# Reshaping a minibinder for a glucose-specific EIIA component

The surface this binder covers is a patch of methionine, valine, proline and leucine side chains, bordered by charged and polar groups. It belongs to the glucose-specific EIIA component of the phosphotransferase system (PTS) from Chromobacteriaceae. The binder, a 71-residue miniprotein, meets it mainly with its second and third helices.

Target sequence: MSSITLVAPFSGSVVALANVPDPVFSGLMMGDGLGLNPTSNTLIAPCDGTITQVARTGHALTLTAANGAEVLMHIGIDTVKLNGQGFKPLVRQGQQVKKGDKLIDVDFAGIKGKVPSLTSVVVIANSDEYTLSAKATGSLSAGQSAFMTVTSR

Starting binder: MKEELLKSWEEGAESDYPDWEAAAQFFREMIRAVEESEFKDDPEFQKEVKIIKELTKKLLKELFKEEMRRQ

Structure prediction before any mutation:
């Protein structure tokens, strides 16, 4: 049994996954997790791991943690439709990262109004193999606030 | 008819998609259509929706795993 605690990947306010305005995420179709309304502009690594996928358009990526948890981070809703506008990936597939490393710079001011929501999600794509606990509430500081604990079964 | 809506969703669940986000976009539209439909409170309709949702979850997980292997 192996446990990791994710730190907040953005500053912002927590949104329960059920309240994310995307029925694919709120319906747990990509795994269990937690949402966040961001107030900072750089997505950071919530834990150590390996970047295992970066979306071609830079709006999402997956970090695989040491305990095998596949941490999918998706910025905003319908942001794939922006075709990369507003997103600058700072890492590549295969890169090892440490908690707090910068992953994606986001121009939230420039994309606001072009998508239905800036609400972002962190889901564990293989969450059926894990217990998620200690989900945060309220306002968080990127890289400092505990976000969620992910424990292998 | 509610049969046409469920058939559209089933056909989408059996389609090929280039990546999981393409599949997710179609399923967002289908979920919204179900929630806006005149059938949303029909118990038989909801039983079928539940079955198709589980198939959709399995498809999305499979597509996600394939993308992880390709990259």
């Amino acid at each position: 049994m192996s446990s990791i605690t994710l730190v907040a990947p953005f500053s912002g306010s927590v949104v329960a996954l059920a309240n994310v305005p995307d029925p694919v995420f709120s319906g747990l179709m990509m795994g269990d997790g937690l949402g966040l309304n961001p107030t900072s502009n750089t997505l950071i690594a919530p834990c150590d791991g390996t970047i295992t996928q970066v979306a071609r358009t830079g709006h999402a990526l997956t970090l695989t943690a040491a305990n095998g948890a596949e941490v999918l981070m998706h910025i905003g809703i319908d942001t794939v439709k922006l075709n990369g506008q507003g997103f600058k990936p700072l890492v590549r597939q295969g890169q090892q990262v440490k908690k707090g490393d910068k992953l994606i710079d986001v121009d939230f001011a420039g994309i606001k109004g072009k998508v239905p929501s800036l609400t972002s999600v962190v889901v564990i794509a293989n969450s059926d193999e894990y217990t998620l606990s200690a989900k945060a509430t309220g306002s968080l500081s990127a890289g400092q606030s505990a976000f969620m604990t992910v424990t292998s079964r | 008819m509610k049969e046409e809506l469920l058939k559209s969703w089933e056909e989408g669940a059996e389609s090929d998609y280039p990546d999981w986000e393409a599949a997710a976009q179609f399923f967002r539209e289908m979920i919204r259509a179900v929630e806006e439909s005149e059938f949303k409170d029909d118990p038989e309709f909801q039983k079928e929706v539940k079955i198709i949702k589980e198939l959709t979850k399995k498809l999305l997980k499979e597509l996600f795993k394939e993308e992880m292997r390709r990259q």

Every structure and binding effect here comes from computation, not experiment. Each mutant is built on, and compared with, the working design, meaning the best one so far. Substitutions are always in the binder.

## 1. Position 64

The mutant with threonine in place of Phe64 should bind far less avidly than the working design, which is still the starting binder. From helix 3, the phenylalanine ring rests against target Met30, Thr62, Leu72 and Ala125. Threonine is probably too small and polar to fill that largely nonpolar site, and the mutant has no reliable docked structure.

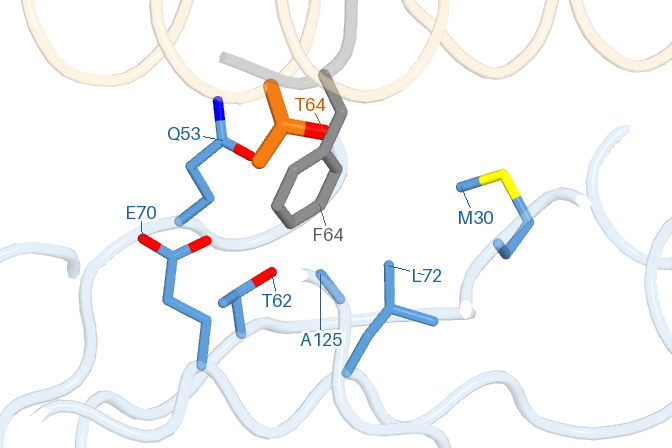
Threonine in place of Phe64 near target Met30, Thr62, Leu72 and Ala125, with the old side chain gray, the new one orange and target residues blue. Each close-up shows one of several predicted models, with close polar atoms joined by dashes; the text follows the consensus of the predictions, so the two can differ.

## 2. Position 28

With methionine in place of Arg28, the predicted verdict is strongly detrimental. This helix 2 arginine forms a salt bridge with target Asp22 and lies against Pro23 and Val24. Methionine keeps the latter contacts and reaches target Met29, but the salt bridge goes and the binder shifts. Extra nonpolar contact apparently cannot compensate for leaving Asp22 without its polar partner.

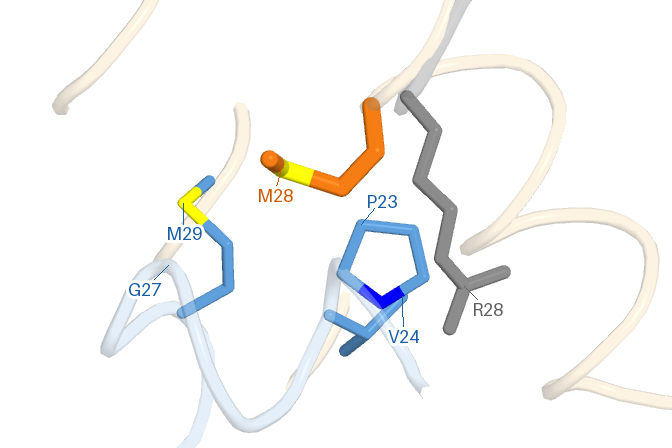
Methionine in place of Arg28 near target Pro23, Val24 and Met29, with the old binder laid onto the new pose.

## 3. Position 70

For lysine in place of Arg70, the model indicates improved binding. Neither side chain makes lasting contact with the target from this loop near the C-terminus. Elsewhere, binder Asp19 gains a salt bridge to target Arg56 and binder Gln25 a hydrogen bond to target Asp78, while some nonpolar packing is lost. The contacts do not reveal how so distant a change helps. Lys70 joins the working design.

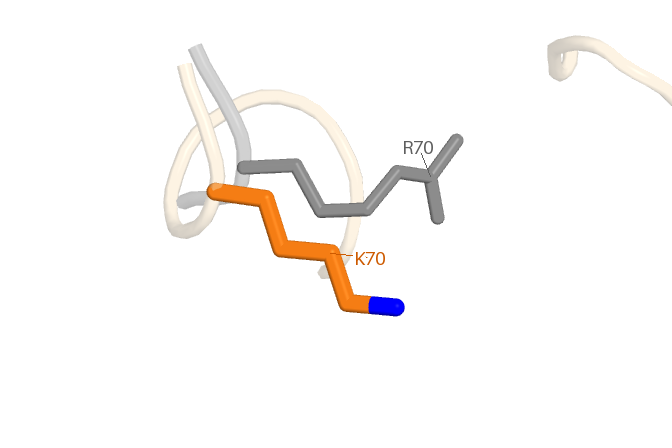
Lysine in place of Arg70, with no target residue close enough to draw.

## 4. Position 71

The mutant with threonine in place of Gln71 should bind about as well as the working design. The C-terminal glutamine lies against target Gln93 and makes a backbone hydrogen bond with it, whereas threonine only grazes that residue. Such exposed contacts at a chain end probably contribute little. Gln71 stays.

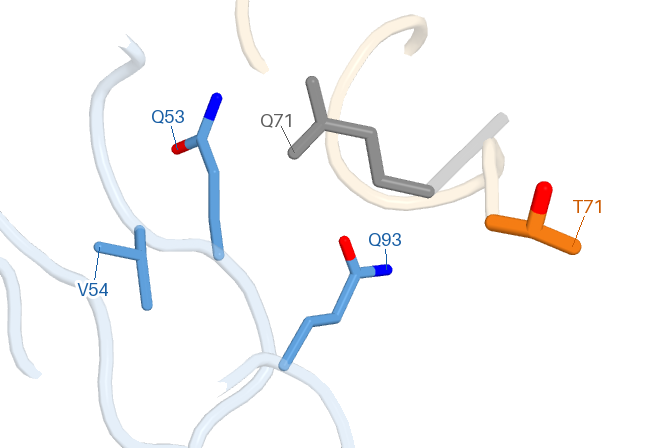
Threonine in place of Gln71 near target Gln53, Val54 and Gln93.

## 5. Positions 28 and 64

With tyrosine in place of Arg28 and methionine in place of Phe64, the computed verdict is severely detrimental. No dependable pose emerges. The pair removes both the helix 2 salt bridge to target Asp22 and the helix 3 ring against target Met30, Thr62 and Ala125. Both positions have already proved sensitive, so either substitution could be responsible.

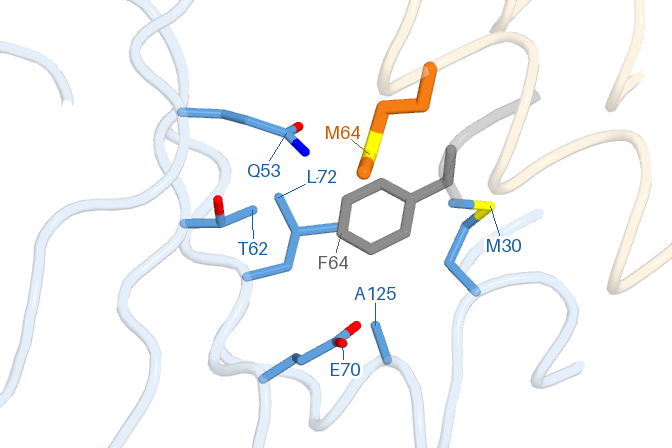
Methionine in place of Phe64 near target Met30, Thr62, Leu72 and Ala125.

## 6. Position 61

For aspartate in place of Lys61, the model gives greatly impaired binding. In the working design, this helix 3 lysine only brushes target Met29, Ala125 and Asp128. Aspartate holds no contact, and the binder moves, losing the bridge from its Asp19 to target Arg56. A plausible cause is repulsion between the new carboxylate and target Asp128.

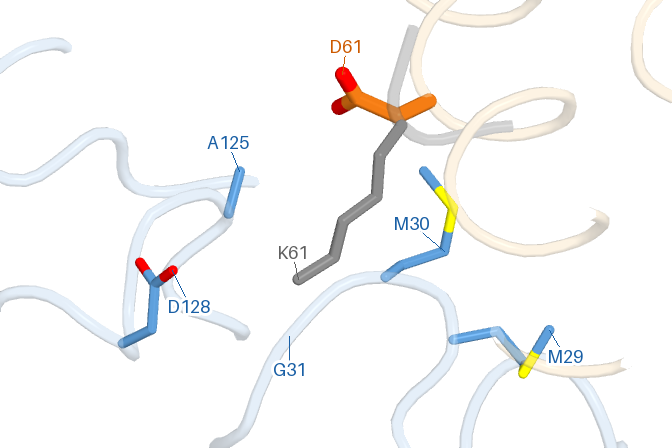
Aspartate in place of Lys61 near target Met29, Ala125 and Asp128.

## 7. Positions 27 and 28

The mutant with methionine in place of Phe27 and serine in place of Arg28 should bind more avidly than the working design. On helix 2, Met27 lightly touches target Val24, where phenylalanine had no stable contact. Ser28 replaces the salt bridge to target Asp22 with a hydrogen bond, and binder Leu60 now meets target Val24 and Met30 instead of Met29.

A small hydroxyl side chain thus seems an adequate partner for Asp22, although the gain cannot be assigned to either substitution alone. Both are carried forward.

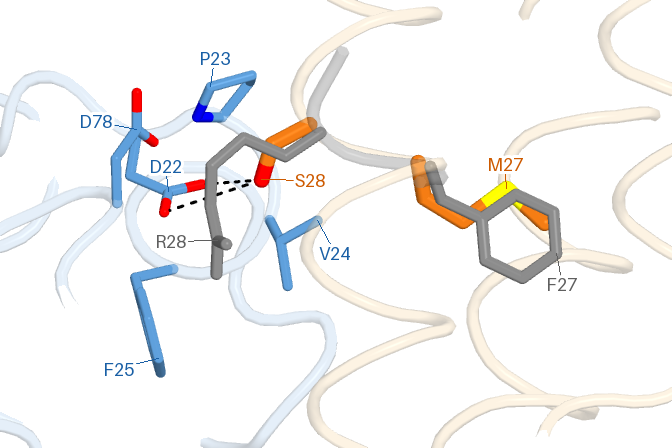
Serine in place of Arg28 and methionine in place of Phe27 near target Asp22, Pro23 and Val24.

## 8. Positions 27 and 61

With tyrosine in place of Met27 and arginine in place of Lys61, the predicted verdict is beneficial. Tyr27 gives up the faint contact with target Val24. Lys61 by now forms a salt bridge with target Asp128, and arginine preserves it while adding hydrogen bonds to the backbone of target Leu28 and Met29.

Arginine's broad guanidinium group can serve several acceptors at once. That makes it a plausible source of the gain, though it is not tested alone. Both substitutions enter the working design.

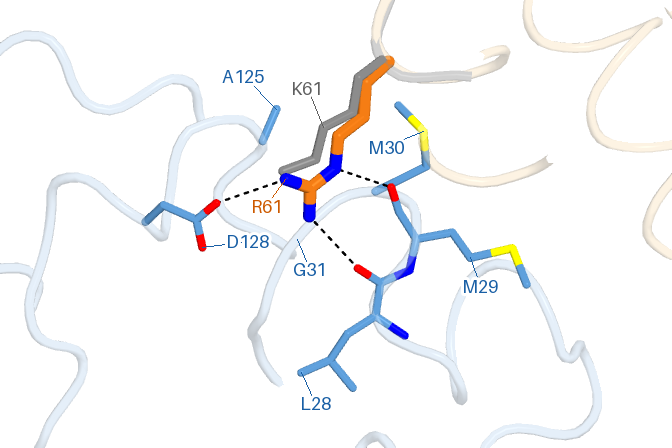
Arginine in place of Lys61 near target Leu28, Met29 and Asp128.

## 9. Positions 20 and 28

For phenylalanine in place of Trp20 and arginine in place of Ser28, the model indicates impaired binding. The helix 2 tryptophan contacts target Met30 and Leu72 and hydrogen-bonds to Gln53. Phenylalanine, smaller and lacking the ring NH, retains only Met30. Arg28 recovers its salt bridge to target Asp22, but the binder shifts and loses contacts with target Arg56. Either substitution may contribute to the decline.

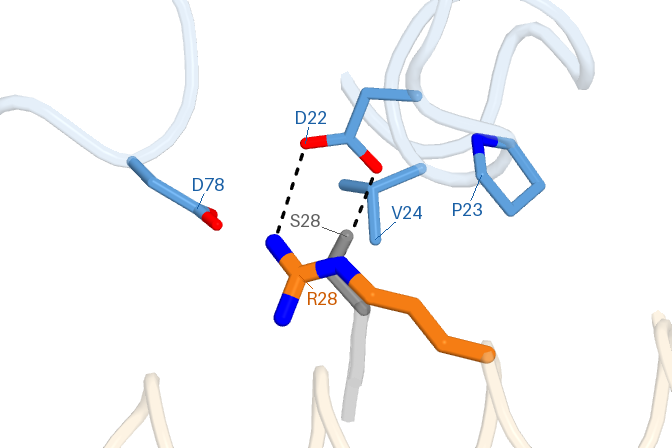
Arginine in place of Ser28 near target Asp22, Pro23 and Val24.

## 10. Position 25

The mutant with aspartate in place of Gln25 should bind much less avidly than the working design. This helix 2 glutamine hydrogen-bonds to target Asp78 and lies along Val80 and Lys81. Aspartate gains a salt bridge to Lys81, but sets a negative charge beside Asp78. Trading a hydrogen bond donor for a like charge appears to cost more than the new bridge returns.

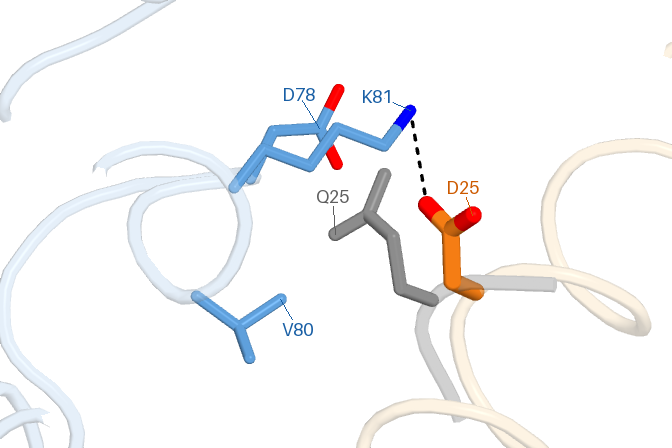
Aspartate in place of Gln25 near target Asp78, Val80 and Lys81.

## 11. Positions 21 and 25

With serine in place of Glu21 and aspartate in place of Gln25, the computed verdict is strongly detrimental. Glu21, also on helix 2, rests against target His59, while serine hydrogen-bonds to His59 and His74. Asp25 now sits close to both Asp22 and Asp78 of the target. Since Asp25 alone produces a large predicted loss, it probably accounts for this one too.

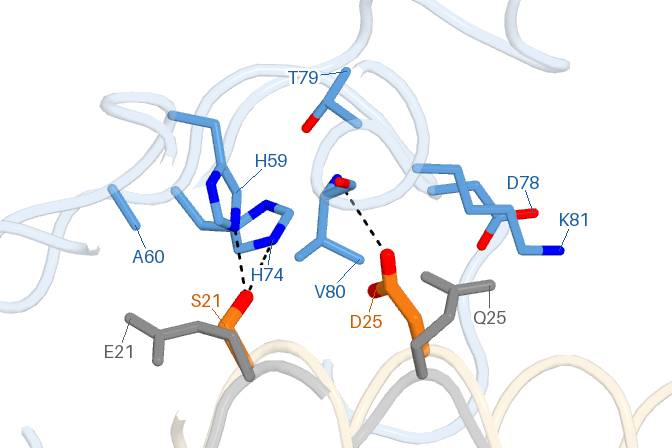
Aspartate in place of Gln25 and serine in place of Glu21 near target His59, His74, Asp78 and Val80.

## 12. Position 42

For glutamate in place of Asp42, the model gives sharply impaired binding. Neither residue engages the target from this loop. Some contacts appear elsewhere and others vanish, including the hydrogen bond from binder Trp20 to target Gln53, but they do not explain so large a drop. An effect on the binder's own fold is possible.

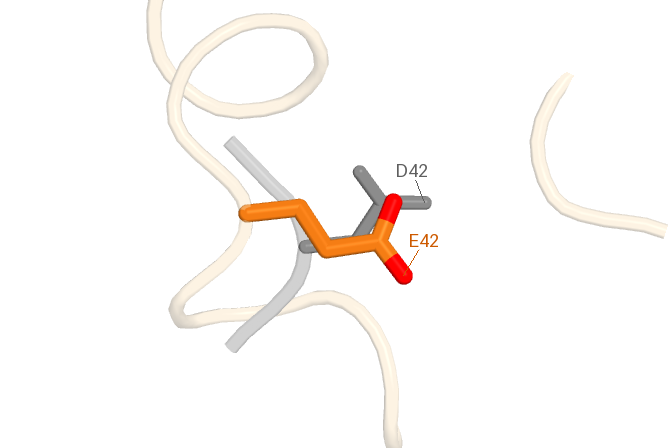
Glutamate in place of Asp42, with no target residue within drawing range.

## 13. Positions 21 and 62

The mutant with serine in place of Glu21 and arginine in place of Glu62 should bind less avidly than the working design. Ser21 leaves target His59 and just skims Val80. Position 62, on helix 3, has no persistent target contact before or after its charge reversal. The binder shifts, losing interactions with target Arg56 and Gln53, and this mutant alone cannot show which substitution is responsible.

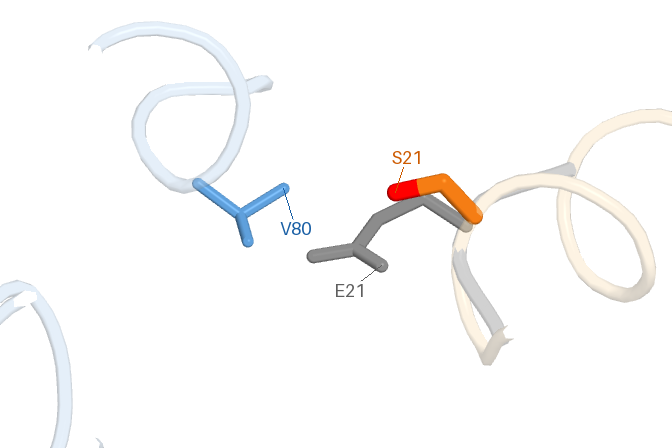
Serine in place of Glu21 near target Val80, with the old binder overlaid on the new pose.

## 14. Positions 38 and 56

With aspartate in place of Glu38 and alanine in place of Thr56, the predicted verdict is heavily detrimental. Loop position 38 stays clear of the target. On helix 3, Thr56 presses against target Met29, which alanine scarcely reaches, and binder Lys53 loses Met29 as well, although binder Leu60 gains it. Poorer packing around this methionine could explain the loss, but an indirect effect of Asp38 remains possible.

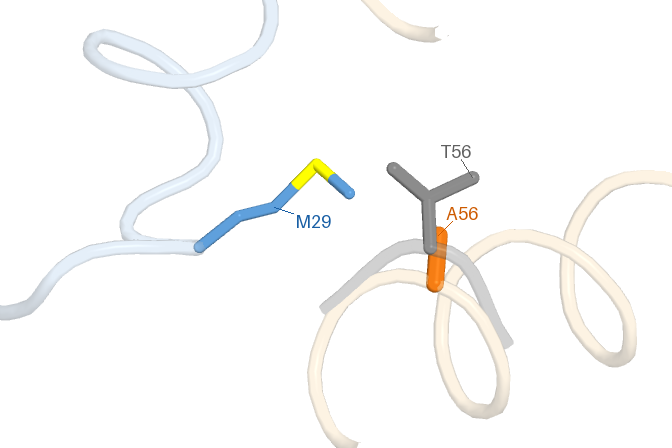
Alanine in place of Thr56 near target Met29.

## 15. Positions 18 and 24

For lysine in place of Pro18 and isoleucine in place of Ala24, the model indicates greatly impaired binding. The loop proline lies against target Arg56, a contact lysine abandons. On helix 2, alanine hardly meets target Val24, whereas isoleucine packs against Val24, Phe25 and Met30, and binder Trp20 loses Met30. Isoleucine may crowd the tryptophan, or the loop may need proline's rigidity.

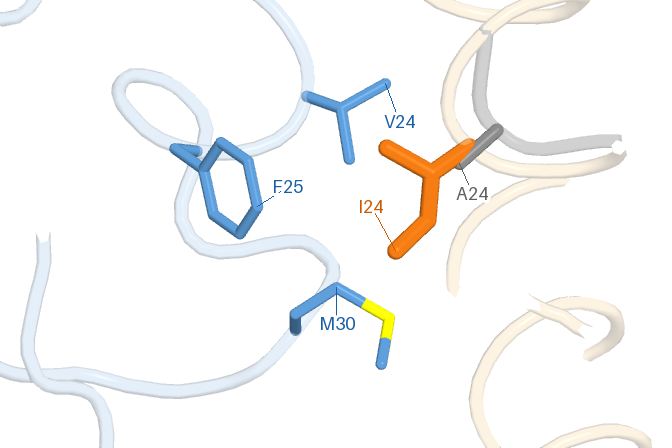
Isoleucine in place of Ala24 near target Val24, Phe25 and Met30.

## 16. Positions 32 and 61

The mutant with glutamate in place of Arg32 and leucine in place of Arg61 should bind far less avidly than the working design. It has no credible pose. Arg32, on helix 2, touches target Pro23 and forms a salt bridge with Asp78, which glutamate would tend to repel. Leucine can supply neither Arg61's bridge to target Asp128 nor its hydrogen bonds to the target backbone. Either change could be damaging.

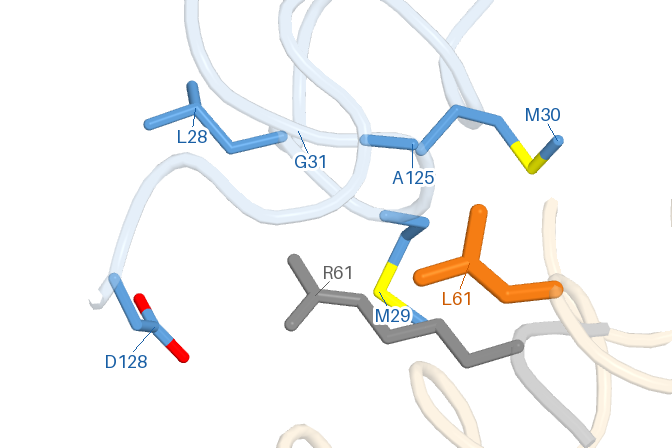
Leucine in place of Arg61 near target Leu28, Met29 and Asp128.

## 17. Position 21

With serine in place of Glu21 on its own, the computed verdict is inconsequential. A hydrogen bond to target His59 replaces packing against the same residue, apparently an even exchange, and Glu21 stays. The losses in mutants 11 and 13 therefore point to Asp25 and Arg62 respectively, whether alone or combined with the serine.

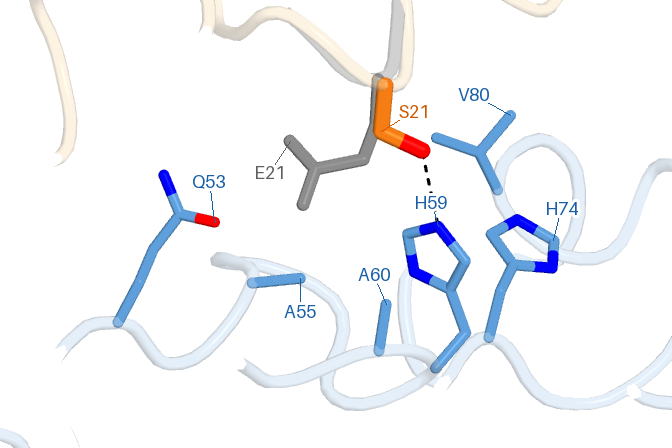
Serine in place of Glu21 near target His59, His74 and Val80.

## What this target wants from a binder

The best design is mutant 8, which differs from the start by Tyr27, Ser28, Arg61 and Lys70. It is predicted to bind far better than the starting binder, with a confidently modelled interface.

Final binder: MKEELLKSWEEGAESDYPDWEAAAQFYSEMIRAVEESEFKDDPEFQKEVKIIKELTKKLLRELFKEEMRKQ

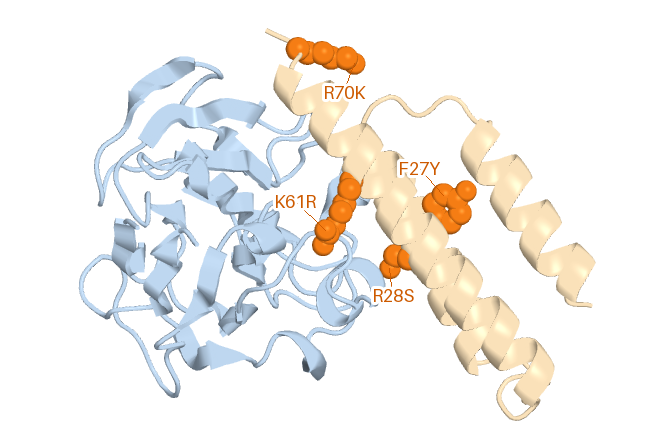
The final complex, with the target pale blue, the binder pale orange and side chains that differ from the start as orange spheres.

The predictions favor large aromatic side chains against target Met30. Binder Phe64 has the clearest support, while the case for Trp20 rests on a double mutant. Binder Ile31, Lys53, Thr56 and Lys57 surround target Met29, though only Thr56 is tested, and never alone.

Around that nonpolar center, they favor hydrogen bond donors and positive charges facing the target's aspartates: Ser28 for Asp22, Gln25 and Arg32 for Asp78, and Arg61 for Asp128 and the nearby backbone. Binder positions 21 and 71 tolerate the small polar replacements tried.

They disfavor negative charge at binder positions 25 and 61, a nonpolar side chain at 28 and a small polar one at 64. Added contacts do not guarantee better predicted binding, and even conservative substitutions away from the interface, as at 42 and 70, can move the prediction in either direction.